A stretch of β-strand flanked by both greasy and charged side chains poses a double problem for a binder, which must satisfy polar groups that would otherwise bond to water while also fitting a nonpolar surface. The site considered here is of that kind. It belongs to hydroxymyristoyl-ACP dehydratase from Xanthomonadales, and the binder is a 120-residue nanobody. All structures and binding effects described below are computed, and none is measured.

The target sequence is: MSEHATDRFRVAPDHPALPGHFPGNPLVPGVVVLDRVAAALEARGVVLAGFAQVKFAATLKPGEDARIELEPRDARWRFRVLRDADVVAAGEALAR

The starting nanobody is: EVQLVESGGGLVQPGGSLRLSCTTSTSLSSIDTLGWYRQAPGKQRELVASIKRDGSIYYADSMKGRFTISRDNARNTVFLEMNNLTTEDTAVYYCNAIFIGRDGSQSFYWGQGTQVTVSS

The two are predicted to dock like this:
């Protein structure tokens, strides 16, 4: 698969979703991670209906580089979000 | 799969009000979190408001005091009352449902959205 620019991301330390979550040791909220997976799918022309069976397996800190792997399966897309070799999140995206 | 259908969008002048509705295909009591997201042209989808099963409510800072989320369990409907609208509120508004499984996994569903346009 060709790699898209939206397949990698880094959440800035000043991101609006961070300050109220863990003020002294911020972590990227799971919903922010899924918003980035959604952006990667939308860049491919996928109209997204939702996510199924998402597991958050590791934390992501602001400033860390993350990579999105996508695999189409008919009307669904398997996804993984990785920090180096560690899986941060995995699940299925549901296309319309 | 859960179906979500939004309605109530439209064109309003600045300072105006709208009430959005979202009807769900399943009982609201089976949903862990109901919410509203919006997406303006060229921007990423952002959370506007949410209500959890236990009734606790969240609002994004820019919406506090202007927007109210509520629900009617008997009609499987969640609402967003929007007041004192500005052009910055122009977006497609999406209803959202989140389910938490026994294994801790999460599933997220959105409707197709309803357009809100704030313009003179």

Numbering runs sequentially along each chain and follows no antibody scheme. At the start, the binder's CDR3 and the framework just after it lie along the target's strand, with Gln106, Phe108 and Trp110 hydrogen-bonding backbone to backbone with the target stretch from Ala49 to Val54. Every edit is in the binder, and each mutant is compared with the reference, the best design up to that point.

The first mutant changes aspartate 103 to isoleucine, serine 105 to leucine and serine 107 to aspartate. Asp103 forms a salt bridge with the target's Lys55, Ser105 rests against Gln53 and Lys55, and Ser107 hydrogen-bonds to the Gln53 backbone. Predicted binding is severely impaired. No reliable pose emerges, so the cause is uncertain, though two greasy side chains may suit these polar neighbors poorly.

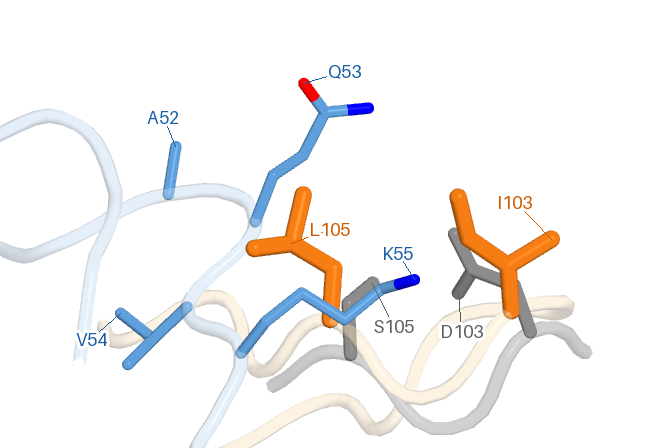
Leu105 and Ile103 are overlaid on the reference pose near target Gln53 and Lys55, with old side chains gray, new ones orange and target residues blue. Throughout, dashed lines are the polar contacts of just the one model drawn; only those that persist from model to model count as bonds in the text.

The next changes threonine 33 to isoleucine, glutamine 106 to leucine and serine 107 to asparagine. Thr33, in CDR1, has no stable target contact, while Gln106 pairs with the backbone of target Gln53 and Val54, and Ser107 bonds to that of Gln53. The binder is predicted to end up binding far worse. Its placement becomes uncertain, perhaps because two adjacent edits disturb the strand pairing.

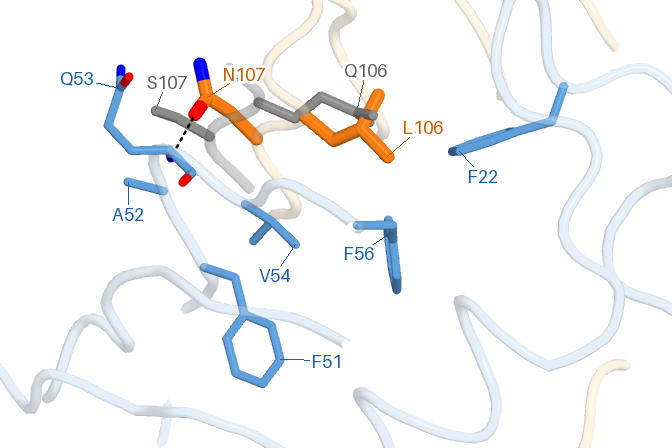
Leu106 and Asn107 are shown with target Phe51, Gln53, Val54 and Phe56.

Serine 107 to leucine is then paired with tyrosine 109 to valine, replacing the hydroxyl bonded to target Gln53 and a ring lying against Leu94. The computed affinity comes out ahead, and this mutant becomes the reference. Leu107 packs against the target's Ala52, Val109 only grazes Ala49 and Gly50, and Asp103 loses its salt bridge to Lys55. Covering the small, nonpolar alanine plausibly outweighs these losses, although the two edits cannot be separated.

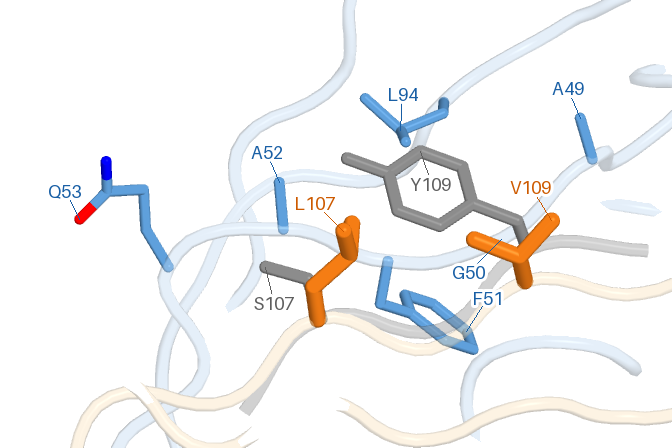
Leu107 and Val109 are shown with target Ala49, Gly50, Ala52 and Leu94.

Tyrosine 58 to phenylalanine comes with serine 105 to asparagine. In the reference, Tyr58 of CDR2 leans on the target's His21, and Ser105 on Gln53 and Lys55. In binding terms, the mutant is predicted to be impaired. Phe58 lies against Ala17 instead, while Asn105 touches and hydrogen-bonds to Gln53 but leaves Lys55. The new bond may not repay the contacts given up.

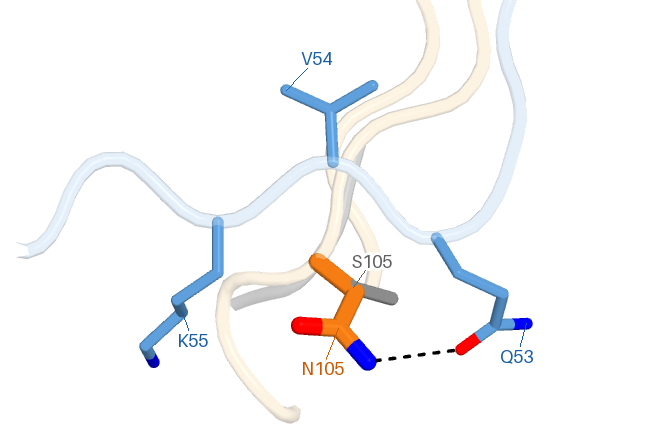
Asn105 is shown with target Gln53, Val54 and Lys55.

Another mutant changes aspartate 103 to leucine and glycine 104 to alanine. Both old residues skim the target's Lys55, and Gly104 also brushes Val54. With these edits, the binder is expected to bind much worse. The model finds no dependable pose. Such faint contacts hardly explain the loss, but the loop may need glycine's freedom to turn.

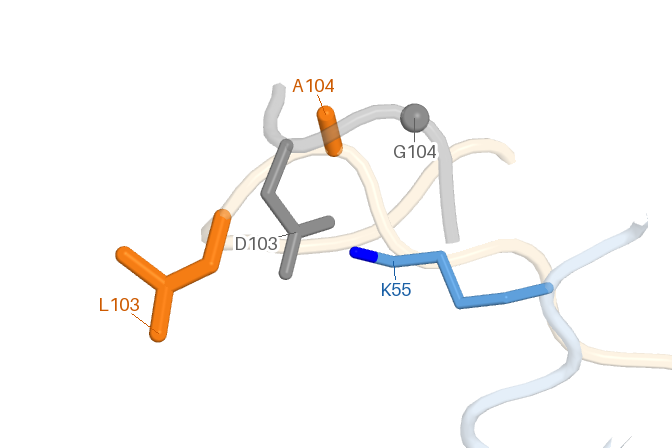
Leu103 and Ala104 are overlaid on the reference pose near target Lys55.

Tyrosine 58 to lysine, serine 105 to valine and phenylalanine 108 to leucine follow together. Tyr58 contacts the target's His21, Ser105 contacts Gln53 and Lys55, and Phe108 nestles among Leu34, Phe51, Val54 and Phe56. Set against the reference, predicted affinity comes out far behind. With three contact sites altered and no trustworthy pose, the loss cannot be assigned to any one edit.

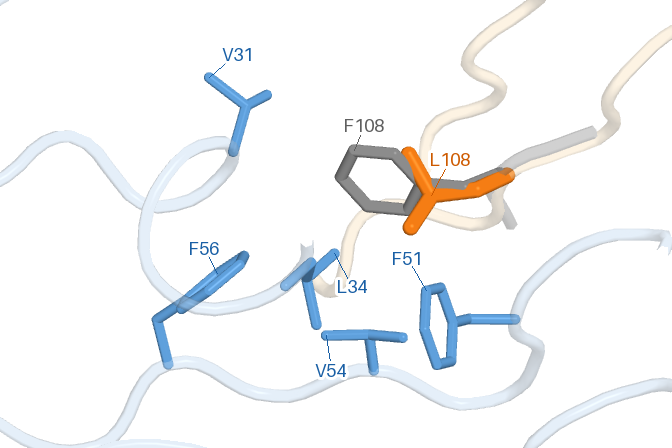
Leu108 is overlaid on the reference pose among target Leu34, Phe51, Val54 and Phe56.

The next mutant changes serine 105 to glutamate, glutamine 106 to leucine and phenylalanine 108 to serine. Ser105 adjoins the target's Gln53 and Lys55, Gln106 pairs with the strand and lies against Phe56, and Phe108 occupies the hydrophobic patch around Phe51. Modelled binding is heavily impaired. No convincing complex forms. Serine probably leaves the patch uncovered, and a possible charge pair between Glu105 and Lys55 brings no rescue.

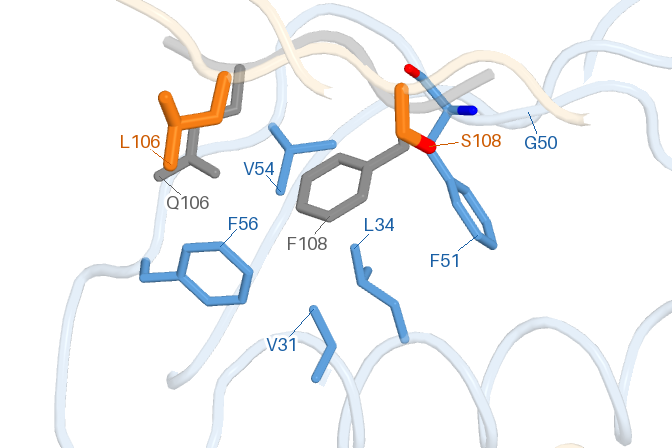
Leu106 and Ser108 are overlaid on the reference pose near target Leu34, Phe51 and Phe56.

Glycine 101 to tyrosine is combined with glutamine 106 to methionine and phenylalanine 108 to leucine. Gly101 has no lasting target contact, whereas Gln106 and Phe108 both pair with the strand and share the target's Phe56. Here the binder ends up binding better in the prediction, and all three edits enter the reference. Met106 keeps the backbone bonds and the Phe56 contact, Leu108 bonds to and packs against Phe51 alone, and Tyr101 makes no steady contact. Methionine may suit the aromatic neighbor better than an amide does, but the contacts do not account for the gain.

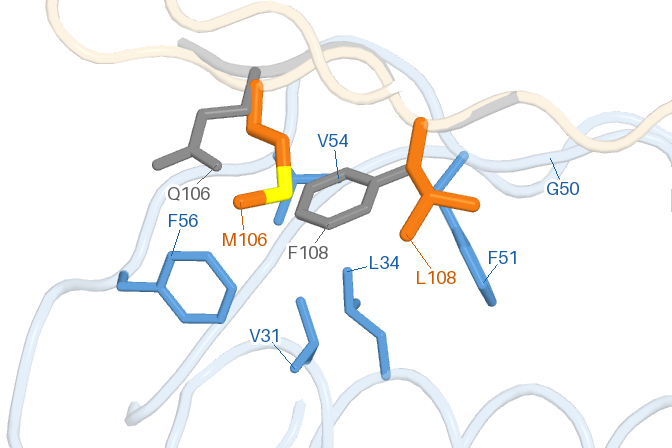
Leu108 and Met106 are shown with target Leu34, Phe51, Val54 and Phe56.

Serine 105 to isoleucine and methionine 106 to aspartate then replace the residues lying against target Gln53 and Lys55 and against Phe56, respectively. The predicted affinity falls far behind that of the reference. No pose is well defined. The edits put grease beside polar groups and a charge beside a ring, and either mismatch could be responsible.

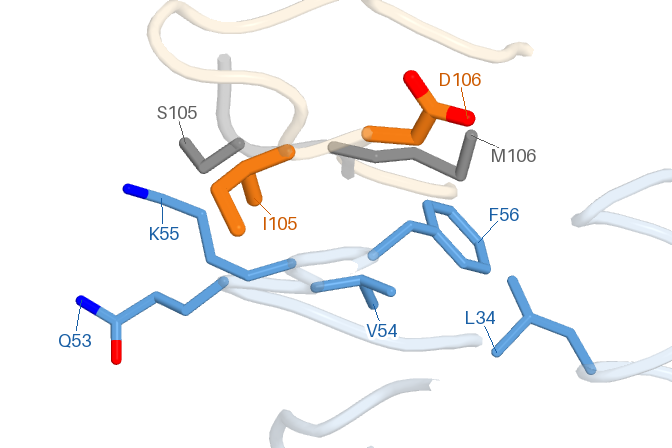
Asp106 and Ile105 are overlaid on the reference pose near target Gln53, Lys55 and Phe56.

A further mutant changes tyrosine 58 to leucine, glycine 104 to methionine and leucine 108 to arginine. Tyr58 now just brushes the target's Ala17, Gly104 skims Val54 and Lys55, and Leu108 sits on Phe51. Binding is predicted to be greatly impaired. The model cannot place the binder with confidence, possibly because arginine brings a charge into the hydrophobic patch.

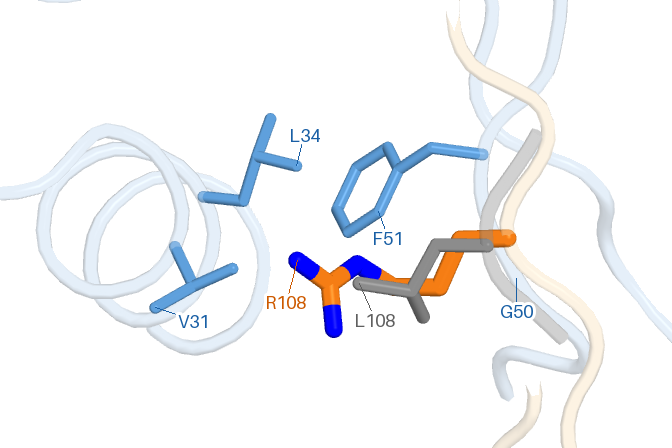
Arg108 is overlaid on the reference pose near target Val31, Leu34 and Phe51.

Isoleucine 98 to leucine accompanies serine 105 to isoleucine and leucine 107 to isoleucine. Ile98 grazes the target's Val31, Ser105 meets Gln53 and Lys55, and Leu107 covers Ala52. The binder ends up with much weaker computed binding. It has no settled pose. Two edits merely exchange isomers, which casts suspicion on the added bulk at 105, though branching could also matter.

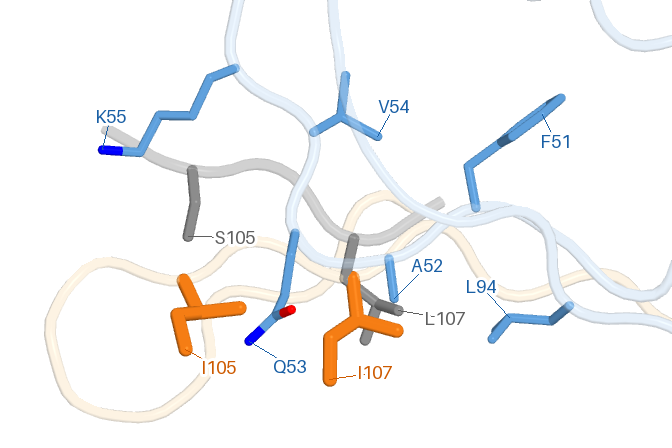
Ile105 and Ile107 are overlaid on the reference pose near target Ala52, Gln53 and Lys55.

Aspartate 103 to tyrosine, serine 105 to glycine and valine 109 to alanine come next. Ser105 rests on the target's Gln53 and Lys55, while Asp103 lightly touches Lys55, and Val109 does the same to Ala49 and Gly50. Modelled affinity comes out well behind the reference. The pose is unresolved. If position 105 contributes, smallness alone is insufficient, and glycine may loosen the strand.

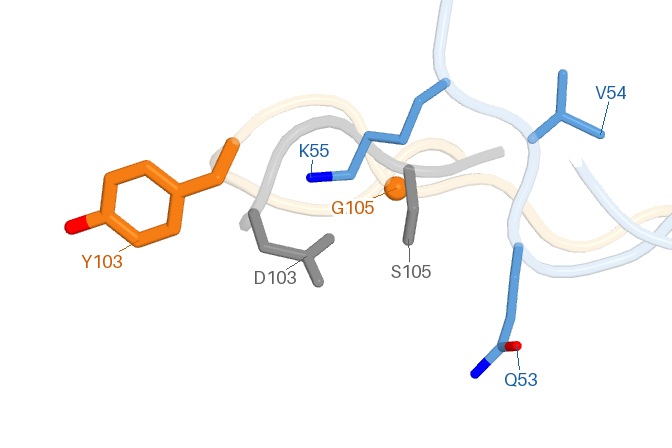
Gly105 and Tyr103 are overlaid on the reference pose near target Gln53 and Lys55.

Another mutant changes tyrosine 101 to glycine, methionine 106 to glutamate and leucine 107 to threonine. Tyr101 has no consistent partner, Met106 contacts the target's Phe56, and Leu107 contacts Ala52. Predicted binding is sharply impaired. Yet Glu106 and Thr107 retain the same partners, the backbone bonds at 106 persist, and Gly101 remains free. The likely cost lies in stripping water from polar groups that then face nonpolar surfaces.

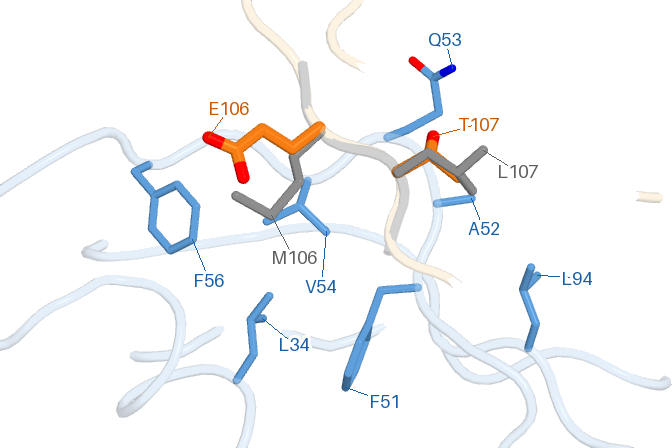
Glu106 and Thr107 are shown with target Ala52, Val54 and Phe56.

Aspartate 103 to tryptophan and serine 105 to tryptophan are joined by leucine 108 to isoleucine. Asp103 skims the target's Lys55, Ser105 lies against it and Gln53, and Leu108 rests on Phe51. The binder is expected to end up binding far worse. No credible pose results, and two indole rings may crowd this end of the strand.

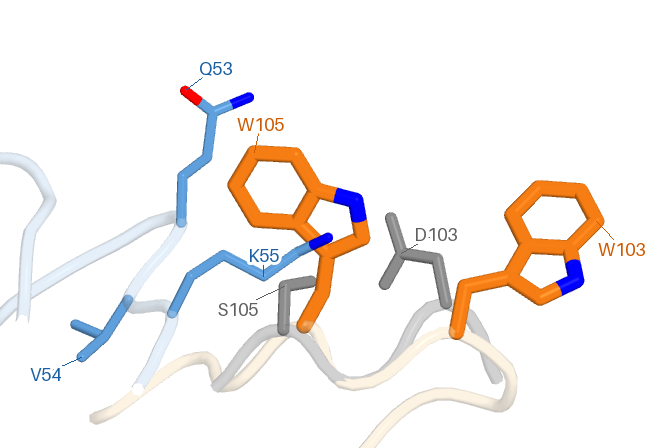
Trp105 and Trp103 are overlaid on the reference pose near target Gln53 and Lys55.

Aspartate 103 to glutamate is paired with leucine 108 to phenylalanine, altering a faint contact with target Lys55 and the packing on Phe51. The computed affinity trails the reference by a wide margin. Glu103 still only grazes Lys55, while Phe108 keeps the backbone bond and again contacts Leu34, Phe51, Val54 and Phe56. The contacts leave the loss unexplained, showing that broader packing need not mean a better prediction.

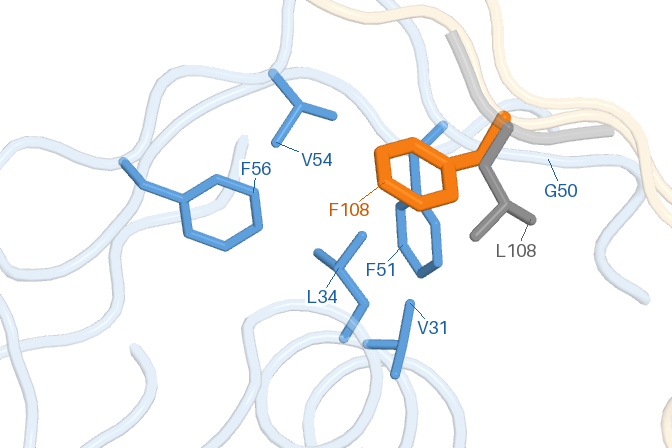
Phe108 is shown among target Leu34, Phe51, Val54 and Phe56.

Isoleucine 98 to phenylalanine, serine 105 to leucine and leucine 108 to arginine make up another mutant. The old residues respectively brush the target's Val31, adjoin Gln53 and Lys55, and cover Phe51. Binding, as modelled, is badly impaired. No reliable pose is found, which fits the earlier mutants carrying Leu105 or Arg108 without singling out either.

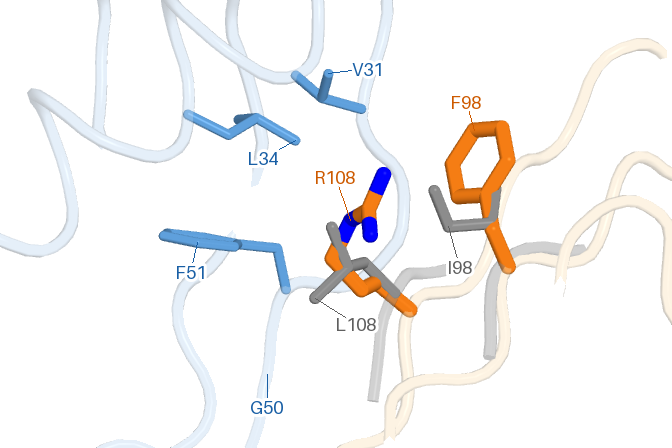
Arg108 and Phe98 are overlaid on the reference pose near target Val31, Leu34 and Phe51.

Tyrosine 58 to histidine is combined with aspartate 103 to asparagine and leucine 107 to tryptophan. Tyr58 and Asp103 make glancing contacts with the target's Ala17 and Lys55, and Leu107 packs against Ala52. The binder ends up with far poorer predicted binding. Its placement is uncertain, and tryptophan may be too large for the space over the alanine.

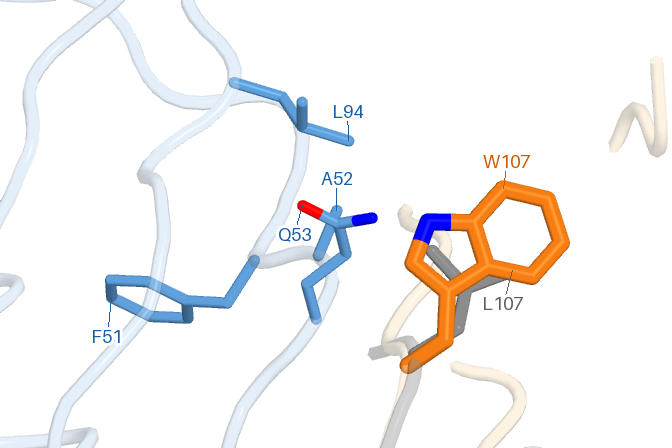
Trp107 is overlaid on the reference pose near target Ala52, Gln53 and Leu94.

The best design overall carries glycine 101 to tyrosine, glutamine 106 to methionine, serine 107 to leucine, phenylalanine 108 to leucine and tyrosine 109 to valine. It is predicted to bind far better than the starting nanobody, with a confidently modelled interface.

Its sequence is: EVQLVESGGGLVQPGGSLRLSCTTSTSLSSIDTLGWYRQAPGKQRELVASIKRDGSIYYADSMKGRFTISRDNARNTVFLEMNNLTTEDTAVYYCNAIFIYRDGSMLLVWGQGTQVTVSS

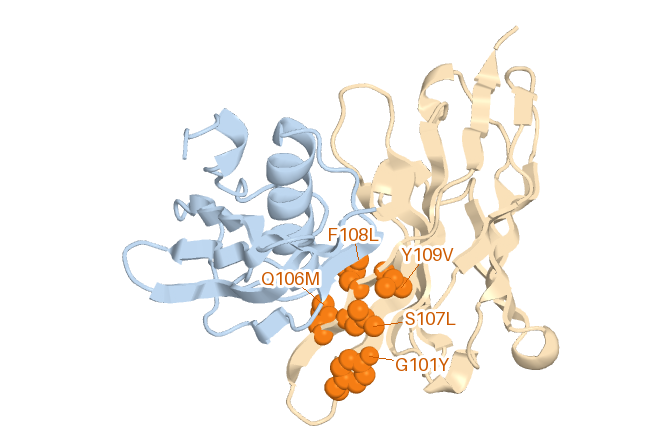
The final complex is shown with the target pale blue, the binder pale orange and the side chains that differ from the start as orange spheres.

The predictions favor a binder that pairs with the target's strand through the backbones of positions 106, 108 and 110 and covers the neighboring nonpolar surface. The favored side chains are hydrophobic and of moderate size: methionine at 106 against the target's Phe56, leucine at 107 against Ala52 and leucine at 108 against Phe51. Position 105, beside the target's Gln53 and Lys55, appears to need a small polar residue, since every mutant replacing its serine fares worse. The unedited framework completes the interface. Trp110 packs against the target's Leu48, Gly50 and Phe51 and, with Gly111, bonds to Arg96, while the binder's Gln39 and Arg45 engage the target's Glu42.

The predictions disfavor charged side chains at 106 to 108, small polar replacements for either leucine, and bulk at 105. They also give no support to replacing the binder's Tyr58, Ile98, Asp103 or Gly104, light as their contacts are. Because every mutant combines several edits, these preferences are inferences from groups of changes.